# Designing a nanobody against a DUF7053 domain protein

The target is a DUF7053 domain-containing protein from Mycosphaerellales.

Target sequence: MGRSHIVHITPVPAGISREAAVARLHDHVAMMQLNPLIVRHELCDAPPAATKDEAELATWYSITDVINYLPGGIAKGEVSYKACFYNLSNGIQTHVFAPAGVDIKSRWSIGGNEPGESREPSELGVDKPKEGLYIKEEIELKCNMLMGAFVKRNLQNSHREVHDKIISMAAELQEKLKSALGIESHAAERPQSDDNLIKSEP

Starting nanobody binder, numbered sequentially along the chain: QVQLVESGGGLVQAGGSLRLSCVVSGSVISGYLFGWYRQAPGKQRELVAAIDDDGDPNYVDSVKGRFTISKDNAKKTVYLQMNSLKPEDTADYFCNLLIFGGHIYEVWGQGTQVTVSS

Here is the predicted structure of the unmutated complex.
């Protein structure tokens, strides 16, 4: 079994609060649905490989993806795997027992400074924003050594899209709260709600 | 859909050579890893050689220097050249495709038997 440690940091745009960002990380269903192939999830018992703390403290789900073997969905396969979610005050820990024996432990956190907060200490070798909030994703990857570079590269290549989706969901929550409060306080202002625009969905 | 079909197994004397082939049908985009697994009787299936979509090979120590994984994109075929075969290499050999497309999943071939006689 090979081990790799990966750290991804993505700035959070101004206007999104720490509370909204953390709330999106705490939404287990939203986090699972970052995988577009998921078709269902169910609460379940921890697998035998779980640590005692994971079994006792975390929430476990059985997650099912659909794989299409033939065009048009004529023949489909399902694959199920288990993952746990454990909320932290500033983020979330996850552990995914992915297919092919790939073991992914992640710690997600919202770091950085909003105006008026104490500045975070600098860290040598860590390129993080000097101002504003950021998402930090720390991954411990365990898998067969012959797969390690492939899985690591693909996690690195896909992380920005994943972080952007989380940021988008946090922005939507922030706007929903702001619009509700703004409607009560600023009824005369002109909120121009266009559509939707484009939601980031194919 | 992607399917994998292996061939090239058989009986060979120790010190001999075989080349396994795995023909890939269907479309495979970027983000994949081919692997050759083997399973000896009474043992767990083990990954012994892998090659990614960039063509970078990797091997377990027990076959390094004797086995070569390669691919021919025009023929949609993955090969395992096995040289200096030992009785310990006797196993069913399976072609595997690992795909990373927002999630991880595998496709398996049916396998081909390799027997190395002493």
């Amino acid at each position: 079994m090979g081990r790799s440690h990966i750290v991804h940091i993505t700035p959070v745009p101004a206007g999104i609060s720490r509370e909204a960002a953390v709330a999106r990380l705490h939404d287990h269903v939203a986090m699972m649905q970052l995988n577009p192939l998921i078709v269902r999830h169910e609460l379940c018992d921890a697998p035998p490989a779980a640590t005692k703390d994971e079994a006792e403290l975390a929430t476990w789900y059985s997650i099912t993806d659909v794989i299409n073997y033939l065009p048009g969905g004529i023949a489909k396969g399902e694959v199920s795997y288990k993952a746990c979610f454990y909320n932290l005050s500033n983020g979330i820990q996850t552990h995914v027992f992915a297919p092919a024996g790939v073991d992914i432990k992640s710690r997600w956190s919202i770091g950085g400074n909003e105006p008026g907060e104490s500045r975070e200490p600098s860290e040598l070798g860590v390129d993080k924003p000097k101002e504003g909030l950021y998402i930090k994703e720390e991954i411990e990857l365990k898998c067969n050594m012959l797969m390690g570079a492939f899985v690591k590269r693909n996690l690195q290549n896909s992380h920005r899209e994943v972080h952007d989706k989380i940021i988008s969901m946090a922005a939507e929550l922030q706007e929903k709260l702001k619009s509700a409060l703004g409607i009560e306080s600023h009824a005369a202002e002109r909120p121009q709600s266009d559509d939707n625009l484009i939601k980031s969905e194919p | 859909q992607v399917q994998l079909v292996e061939s090239g197994g058989g009986l060979v004397q120790a010190g001999g050579s075989l080349r396994l082939s795995c023909v890939v049908s269907g479309s495979v985009i970027s983000g994949y890893l081919f692997g050759w697994y083997r399973q000896a009787p009474g043992k767990q299936r083990e990954l012994v050689a892998a090659i990614d979509d960039d063509g970078d090979p990797n091997y377990v120590d027990s076959v390094k220097g004797r086995f070569t994984i390669s691919k021919d994109n025009a023929k949609k075929t993955v090969y395992l050249q096995m040289n200096s075969l030992k009785p310990e290499d006797t196993a069913d050999y399976f072609c595997n495709l690992l795909i990373f497309g927002g999630h991880i999943y595998e496709v398996w071939g049916q396998g081909t038997q390799v027997t190395v006689s002493s």

All structures and binding outcomes here are computer predictions, and none has been measured.

## Step 1

Is the binder predicted to be weaker or stronger with Asp52Thr + Glu106Leu?

Result: Much weaker, so the starting design remains the reference. In that design, binder Asp52 in CDR2 forms a salt bridge with target Arg153, and Glu106 in CDR3 rests on target Ala100. The variant finds no reliable pose. Threonine cannot supply the charge pairing, which may explain part of the loss.

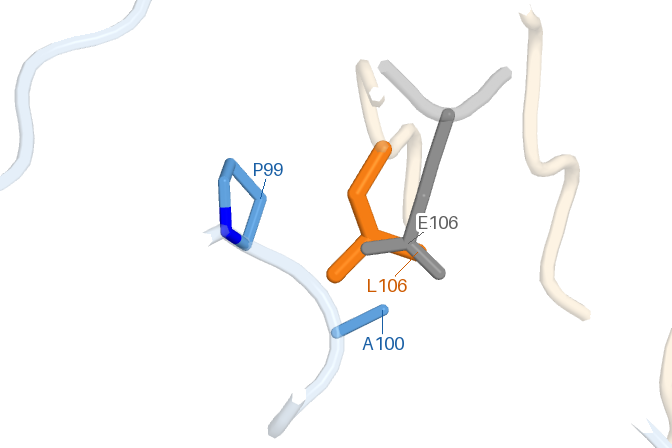
Glu106Leu beside target Pro99 and Ala100, with the old side chain gray, the new one orange and target residues blue. Throughout, dashed lines are the polar contacts of just the one model drawn; some don't hold up in repeat predictions, and the text doesn't count them.

## Step 2

Would Leu33Phe + Leu98His + Phe100Ile change predicted binding relative to the reference?

Result: Yes, it becomes far weaker. Binder Phe33 in CDR1 keeps the leucine's contacts with target Met147 and Phe150. In CDR3, His98 loses target Phe150, and Ile100 loses target Asn154 and Leu155. A polar ring and a smaller side chain probably cover this largely hydrophobic helical surface less well.

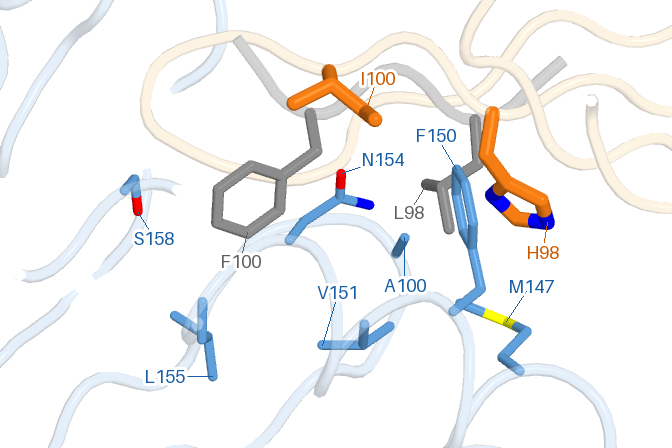
Phe100Ile and Leu98His near target Met147, Phe150, Asn154 and Leu155.

## Step 3

Does Asn58Lys + Phe100Leu + Ile104Arg improve modelled binding?

Result: No, it is a large regression. In the reference, binder Asn58 lies against target Leu146, Phe100 against the target's Phe150 region, and Ile104 against target Pro99 and Val102. The variant cannot be placed with confidence. Long, positively charged side chains plausibly suit these nonpolar neighbors poorly.

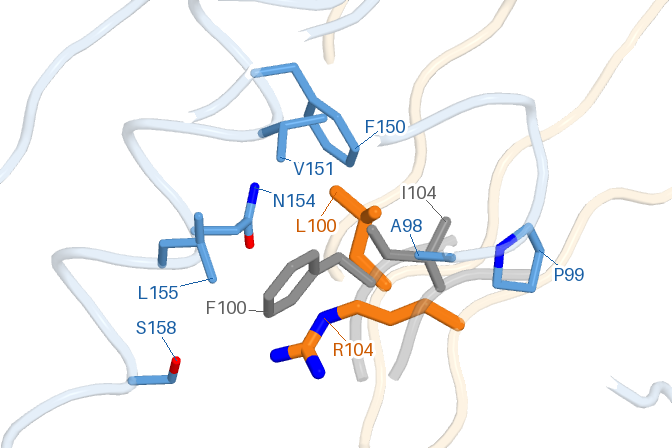
Ile104Arg and Phe100Leu, laid onto the reference pose, near target Pro99, Phe150 and Asn154.

## Step 4

Would Tyr32His + Leu98Ile + Gly102Asp make a stronger or a weaker candidate?

Result: Weaker, the prediction suggests. Binder Ile98 keeps target Met147 but trades Phe150 for Ala100. His32, like the tyrosine, only grazes target Phe150, and Asp102 sits loosely by target Asn35, Pro36 and Leu37. These small shifts do not clearly explain the decline.

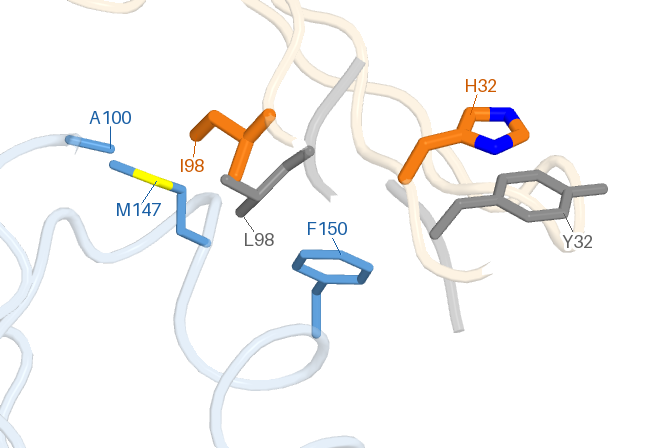
Leu98Ile and Tyr32His with target Ala100, Met147 and Phe150.

## Step 5

Is Gly31Ser + Asp54Leu expected to hurt or help binding?

Result: It helps, and this variant becomes the reference. Binder Gly31 in CDR1 hardly reached the target, whereas Ser31 rests on target Phe150 and hydrogen-bonds to Asn154. Leu54 in CDR2 gives up a salt bridge with target Arg153 and packs against that residue instead. Binder Asp52 and Asp53 still pair with the arginine, so another acid may have been unnecessary.

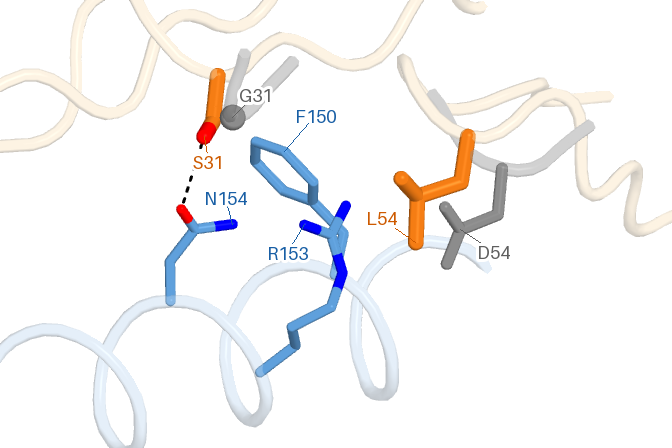
Gly31Ser and Asp54Leu with target Phe150, Arg153 and Asn154.

## Step 6

Is modelled binding weaker or stronger with Tyr32Leu + Asp53Met + Leu54Tyr?

Result: Far weaker. No dependable pose emerges. Binder Met53 removes another acid beside target Arg153, Tyr54 puts a bulky ring where leucine packed on that arginine, and Leu32 removes a ring at the interface's edge. Any of these could contribute.

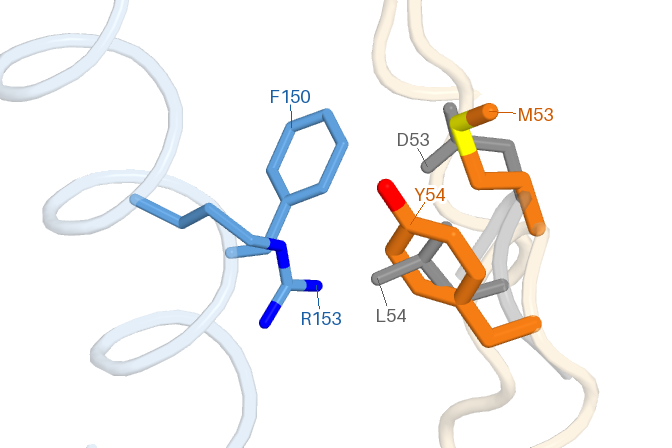
Leu54Tyr and Asp53Met near target Phe150 and Arg153.

## Step 7

Would Asn58Trp + Tyr59Lys + His103Leu be expected to bind any differently from the reference?

Result: Yes, much more weakly. Binder Trp58 extends from target Leu146 to Ala149, Phe150 and Arg153, while Lys59 makes no lasting contact. Leu103 keeps the histidine's contact with target Tyr81 and adds Ala98 and Pro99. However, binder Leu33 and framework Leu47 both lose target Met147. The added bulk may displace existing packing, so touching more of the target need not help.

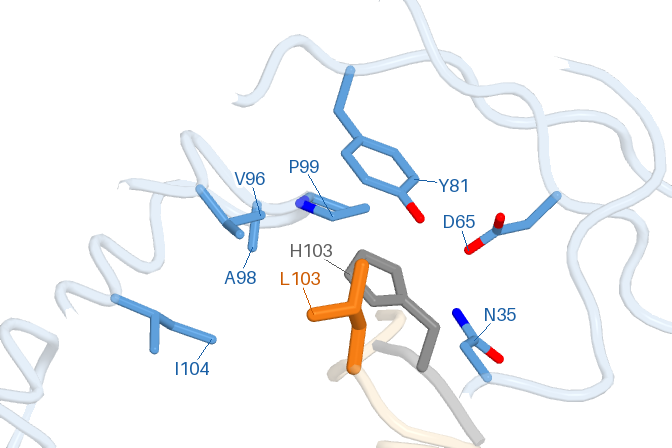
His103Leu near target Tyr81, Ala98 and Pro99.

## Step 8

Does Tyr32Gly + Leu54Ile + Asn58Phe represent a predicted improvement?

Result: No, a severe regression. Binder Ile54 and Phe58 keep their predecessors' partners, target Arg153 and Leu146, and Gly32 remains marginal. Yet binder Ser31 loses both its packing on target Phe150 and its hydrogen bond to Asn154. Flexible glycine next door may unsettle CDR1, though the larger residue at 58 could also shift the fit.

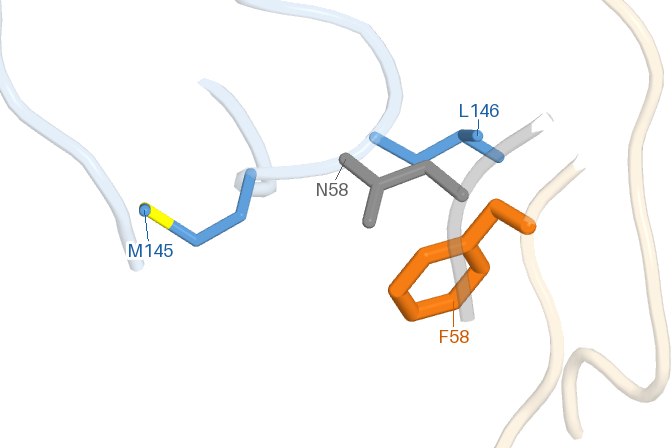
Asn58Phe beside target Met145 and Leu146.

## Step 9

Is Ser31Tyr + Ile104Trp a stronger or a weaker candidate in the model?

Result: Weaker, it seems. Binder Tyr31 packs on target Phe150 and Asn154 but lacks the serine's hydrogen bond. Trp104 gains target Ala98, Phe150 and Asn154 while leaving Val102. Meanwhile, binder Phe100 loses target Phe150 and Leu155, suggesting that the new rings crowd it out.

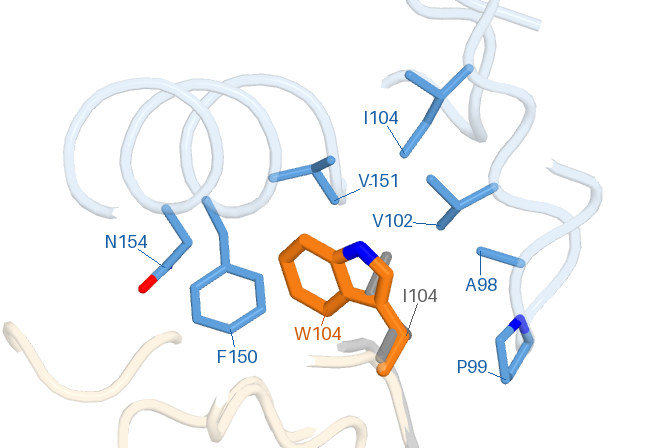
Ile104Trp among target Ala98, Pro99, Val102, Phe150, Val151 and Asn154.

## Step 10

Does Gly101Asn + Gly102Ala + Tyr105Phe hurt or help predicted binding?

Result: Neither, and the reference stays. Binder Asn101 and Ala102 in CDR3 both settle against target Leu37, which offers a surface that glycine has no side chain to cover. Phe105 keeps target Ile67 and Val79 but loses the tyrosine's packing and hydrogen bond with Tyr69. The gains and losses may cancel.

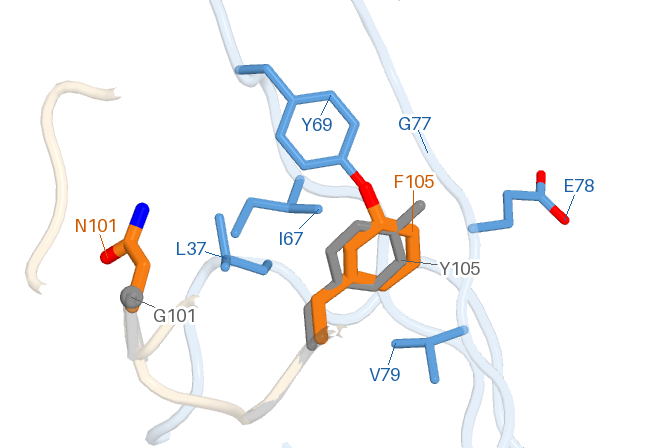
Tyr105Phe and Gly101Asn near target Leu37, Ile67, Tyr69 and Val79.

## Step 11

Is the binder computed to be weaker or stronger with Gly101Lys + His103Ser + Tyr105Trp?

Result: Stronger, and all three replacements enter the reference. Binder Trp105 leaves target Tyr69 but spreads over Leu37 and the strand segments Asp65–Ile67 and Gly77–Val79. Ser103 gives up the histidine's packing on target Tyr81, and Lys101 only brushes target Leu37 and Ile67. Tryptophan's broad ring covering the strands is the likeliest source of the gain, though it is not tested alone.

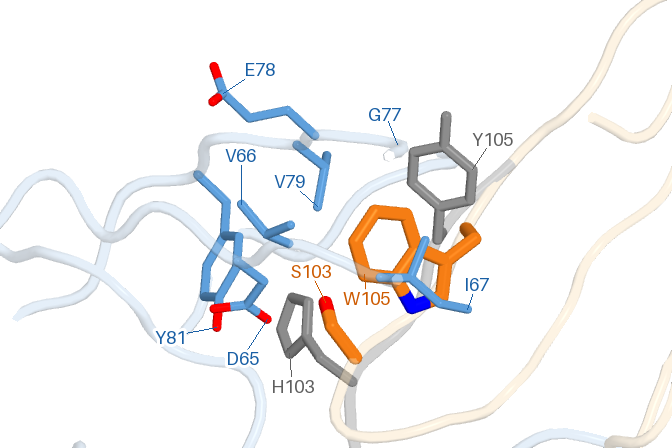
Tyr105Trp and His103Ser by target Asp65, Ile67, Val79 and Tyr81.

## Step 12

Would Asp53Ser + Leu98Gly + Phe100Met alter how the binder is predicted to bind?

Result: Yes, it binds far more weakly. The model cannot settle on a pose. Binder Ser53 has no charge for target Arg153, Gly98 removes the side chain lying on target Ala100 and Met147, and Met100 replaces the ring against target Phe150. Weakening several anchors together probably costs too much.

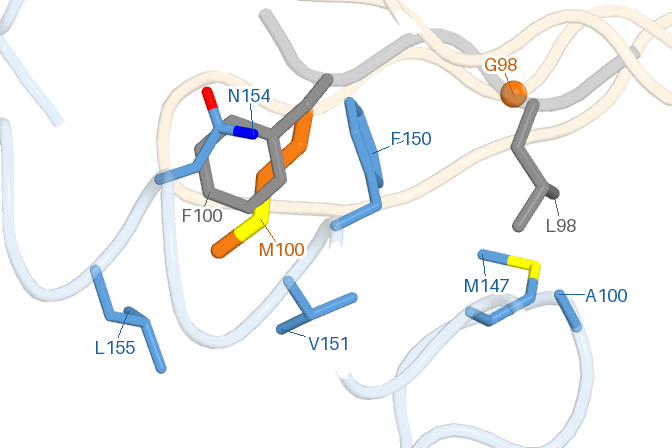
Phe100Met and Leu98Gly near target Ala100, Met147, Phe150 and Leu155.

## Step 13

Is Asp52Glu + Asp53Glu + Leu54Ile an improvement in computed binding?

Result: No, it is about equal, and the reference is unchanged. Binder Glu52 keeps the salt bridge with target Arg153 and adds packing on Phe150, while Glu53 and Ile54 lose steady contact. A bridge from position 52 may be enough here, with both acidic charges still present.

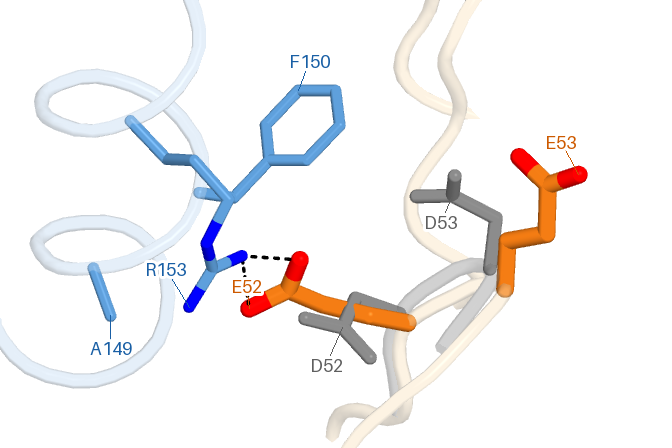
Asp52Glu and Asp53Glu near target Ala149, Phe150 and Arg153.

## Step 14

Would Tyr32Arg + Ser103Lys give a stronger or a weaker predicted binder?

Result: A much weaker one. Binder Lys103 reaches further than serine, packing on target Asn35 and Asp65 and hydrogen-bonding to Tyr81. Arg32 stays peripheral, but binder Asp53 loses its salt bridge with target Arg153. The new arginine might compete for that acid, although step 13 shows that losing this bridge can be tolerated.

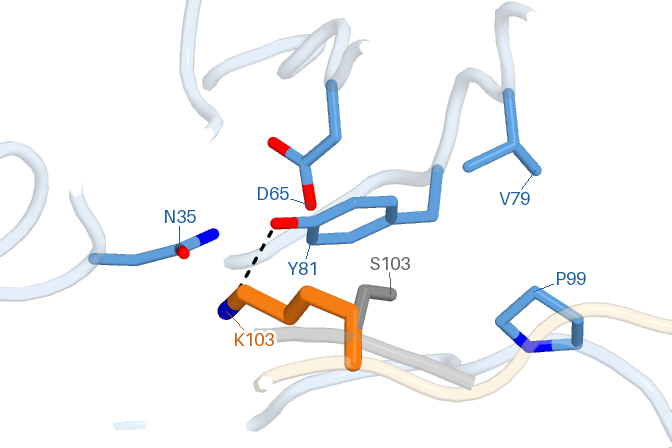
Ser103Lys among target Asn35, Asp65 and Tyr81.

## Step 15

Does Tyr59Asn + Leu98Val + Ser103Asp hurt or help binding in the model?

Result: It hurts. Binder Asp103 hydrogen-bonds to target Tyr81 but brings its negative charge close to target Asp65, and repulsion is a plausible cost. Val98 keeps target Met147 while losing Ala100. Asn59, like the tyrosine, scarcely meets target Leu146.

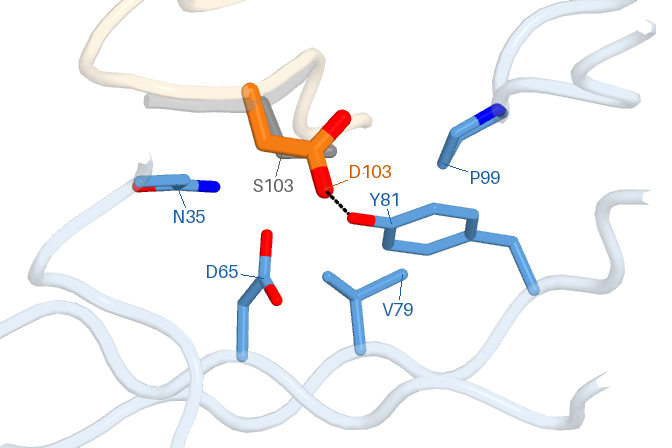
Ser103Asp near target Asn35, Asp65 and Tyr81.

## Step 16

Is predicted binding weaker or stronger with Phe100Leu + Ile104Leu?

Result: Weaker. Binder Leu104 keeps target Pro99 and Val102, but Leu100 trades target Leu155 for Val151. Binder Trp105 also slips off target Asp65 and Val66. Even these conservative replacements seem to shift CDR3, suggesting that shape matters as well as hydrophobicity.

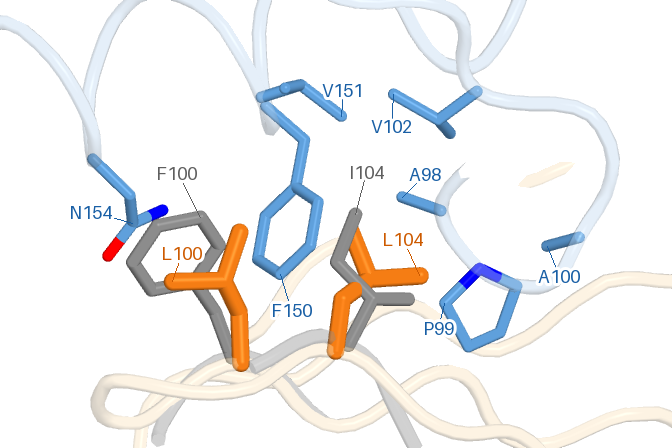
Phe100Leu and Ile104Leu near target Pro99, Val102, Phe150 and Val151.

## Step 17

Would Ser30Gly + Leu98Val + Lys101Tyr be expected to bind differently from the reference?

Result: Yes, more strongly, and these replacements are kept. Binder Tyr101 packs on target Leu37 and Ile67, which lysine only skimmed, and an aromatic ring plausibly suits these nonpolar residues better. Val98 retains target Ala100 and Met147, while position 30 makes no steady contact before or after. Val98 also appeared in the weaker variant of step 15, so its own effect is unresolved.

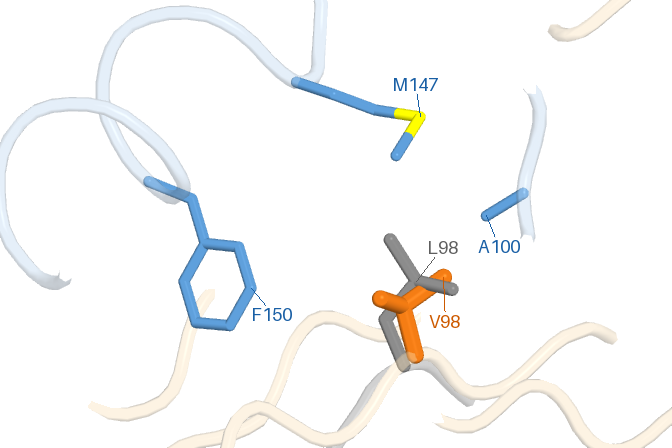
Leu98Val with target Ala100, Met147 and Phe150.

## The final design and what the target wants

The best design combines steps 5, 11 and 17. Relative to the start, it carries Ser30Gly + Gly31Ser + Asp54Leu + Leu98Val + Gly101Tyr + His103Ser + Tyr105Trp. It is predicted to bind far better, with a confidently modelled interface.

Final sequence: QVQLVESGGGLVQAGGSLRLSCVVSGSVIGSYLFGWYRQAPGKQRELVAAIDDLGDPNYVDSVKGRFTISKDNAKKTVYLQMNSLKPEDTADYFCNLVIFYGSIWEVWGQGTQVTVSS

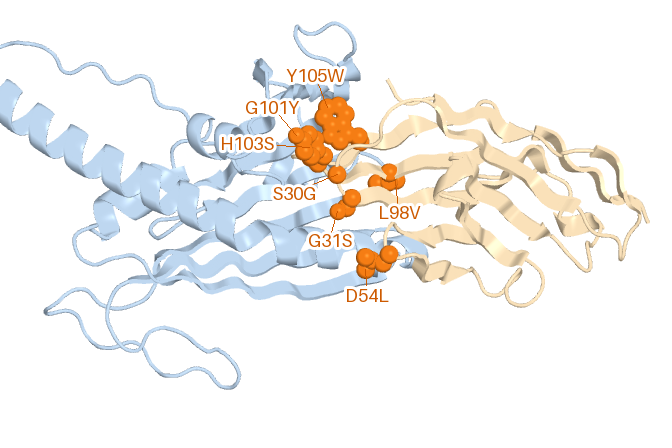
The whole final complex, with the target pale blue, the binder pale orange and side chains that differ from the start as orange spheres.

On the target's helical surface around Leu146, Met147 and Phe150, the predictions favor close hydrophobic packing from binder Leu33, Leu47, Val60, valine or leucine at 98, and Phe100. Binder Ile104 covers neighboring target Pro99 and Val102. Target Arg153 is best matched by acids at binder positions 52 and 53, and target Asn154 by a small hydrogen-bonding residue such as binder Ser31.

Over the target's strands and Leu37, the predictions favor broad aromatic side chains, binder Trp105 and Tyr101. They also favor a small, neutral polar residue at binder position 103, where the final serine hydrogen-bonds to target Asp65.

The predictions disfavor bulk at binder position 58, charge at 103, and replacing Tyr32, Phe100 or Ile104. Every such variant fares worse, even at Tyr32, which hardly contacts the target. Because replacements always come in groups, these preferences are inferences from combinations.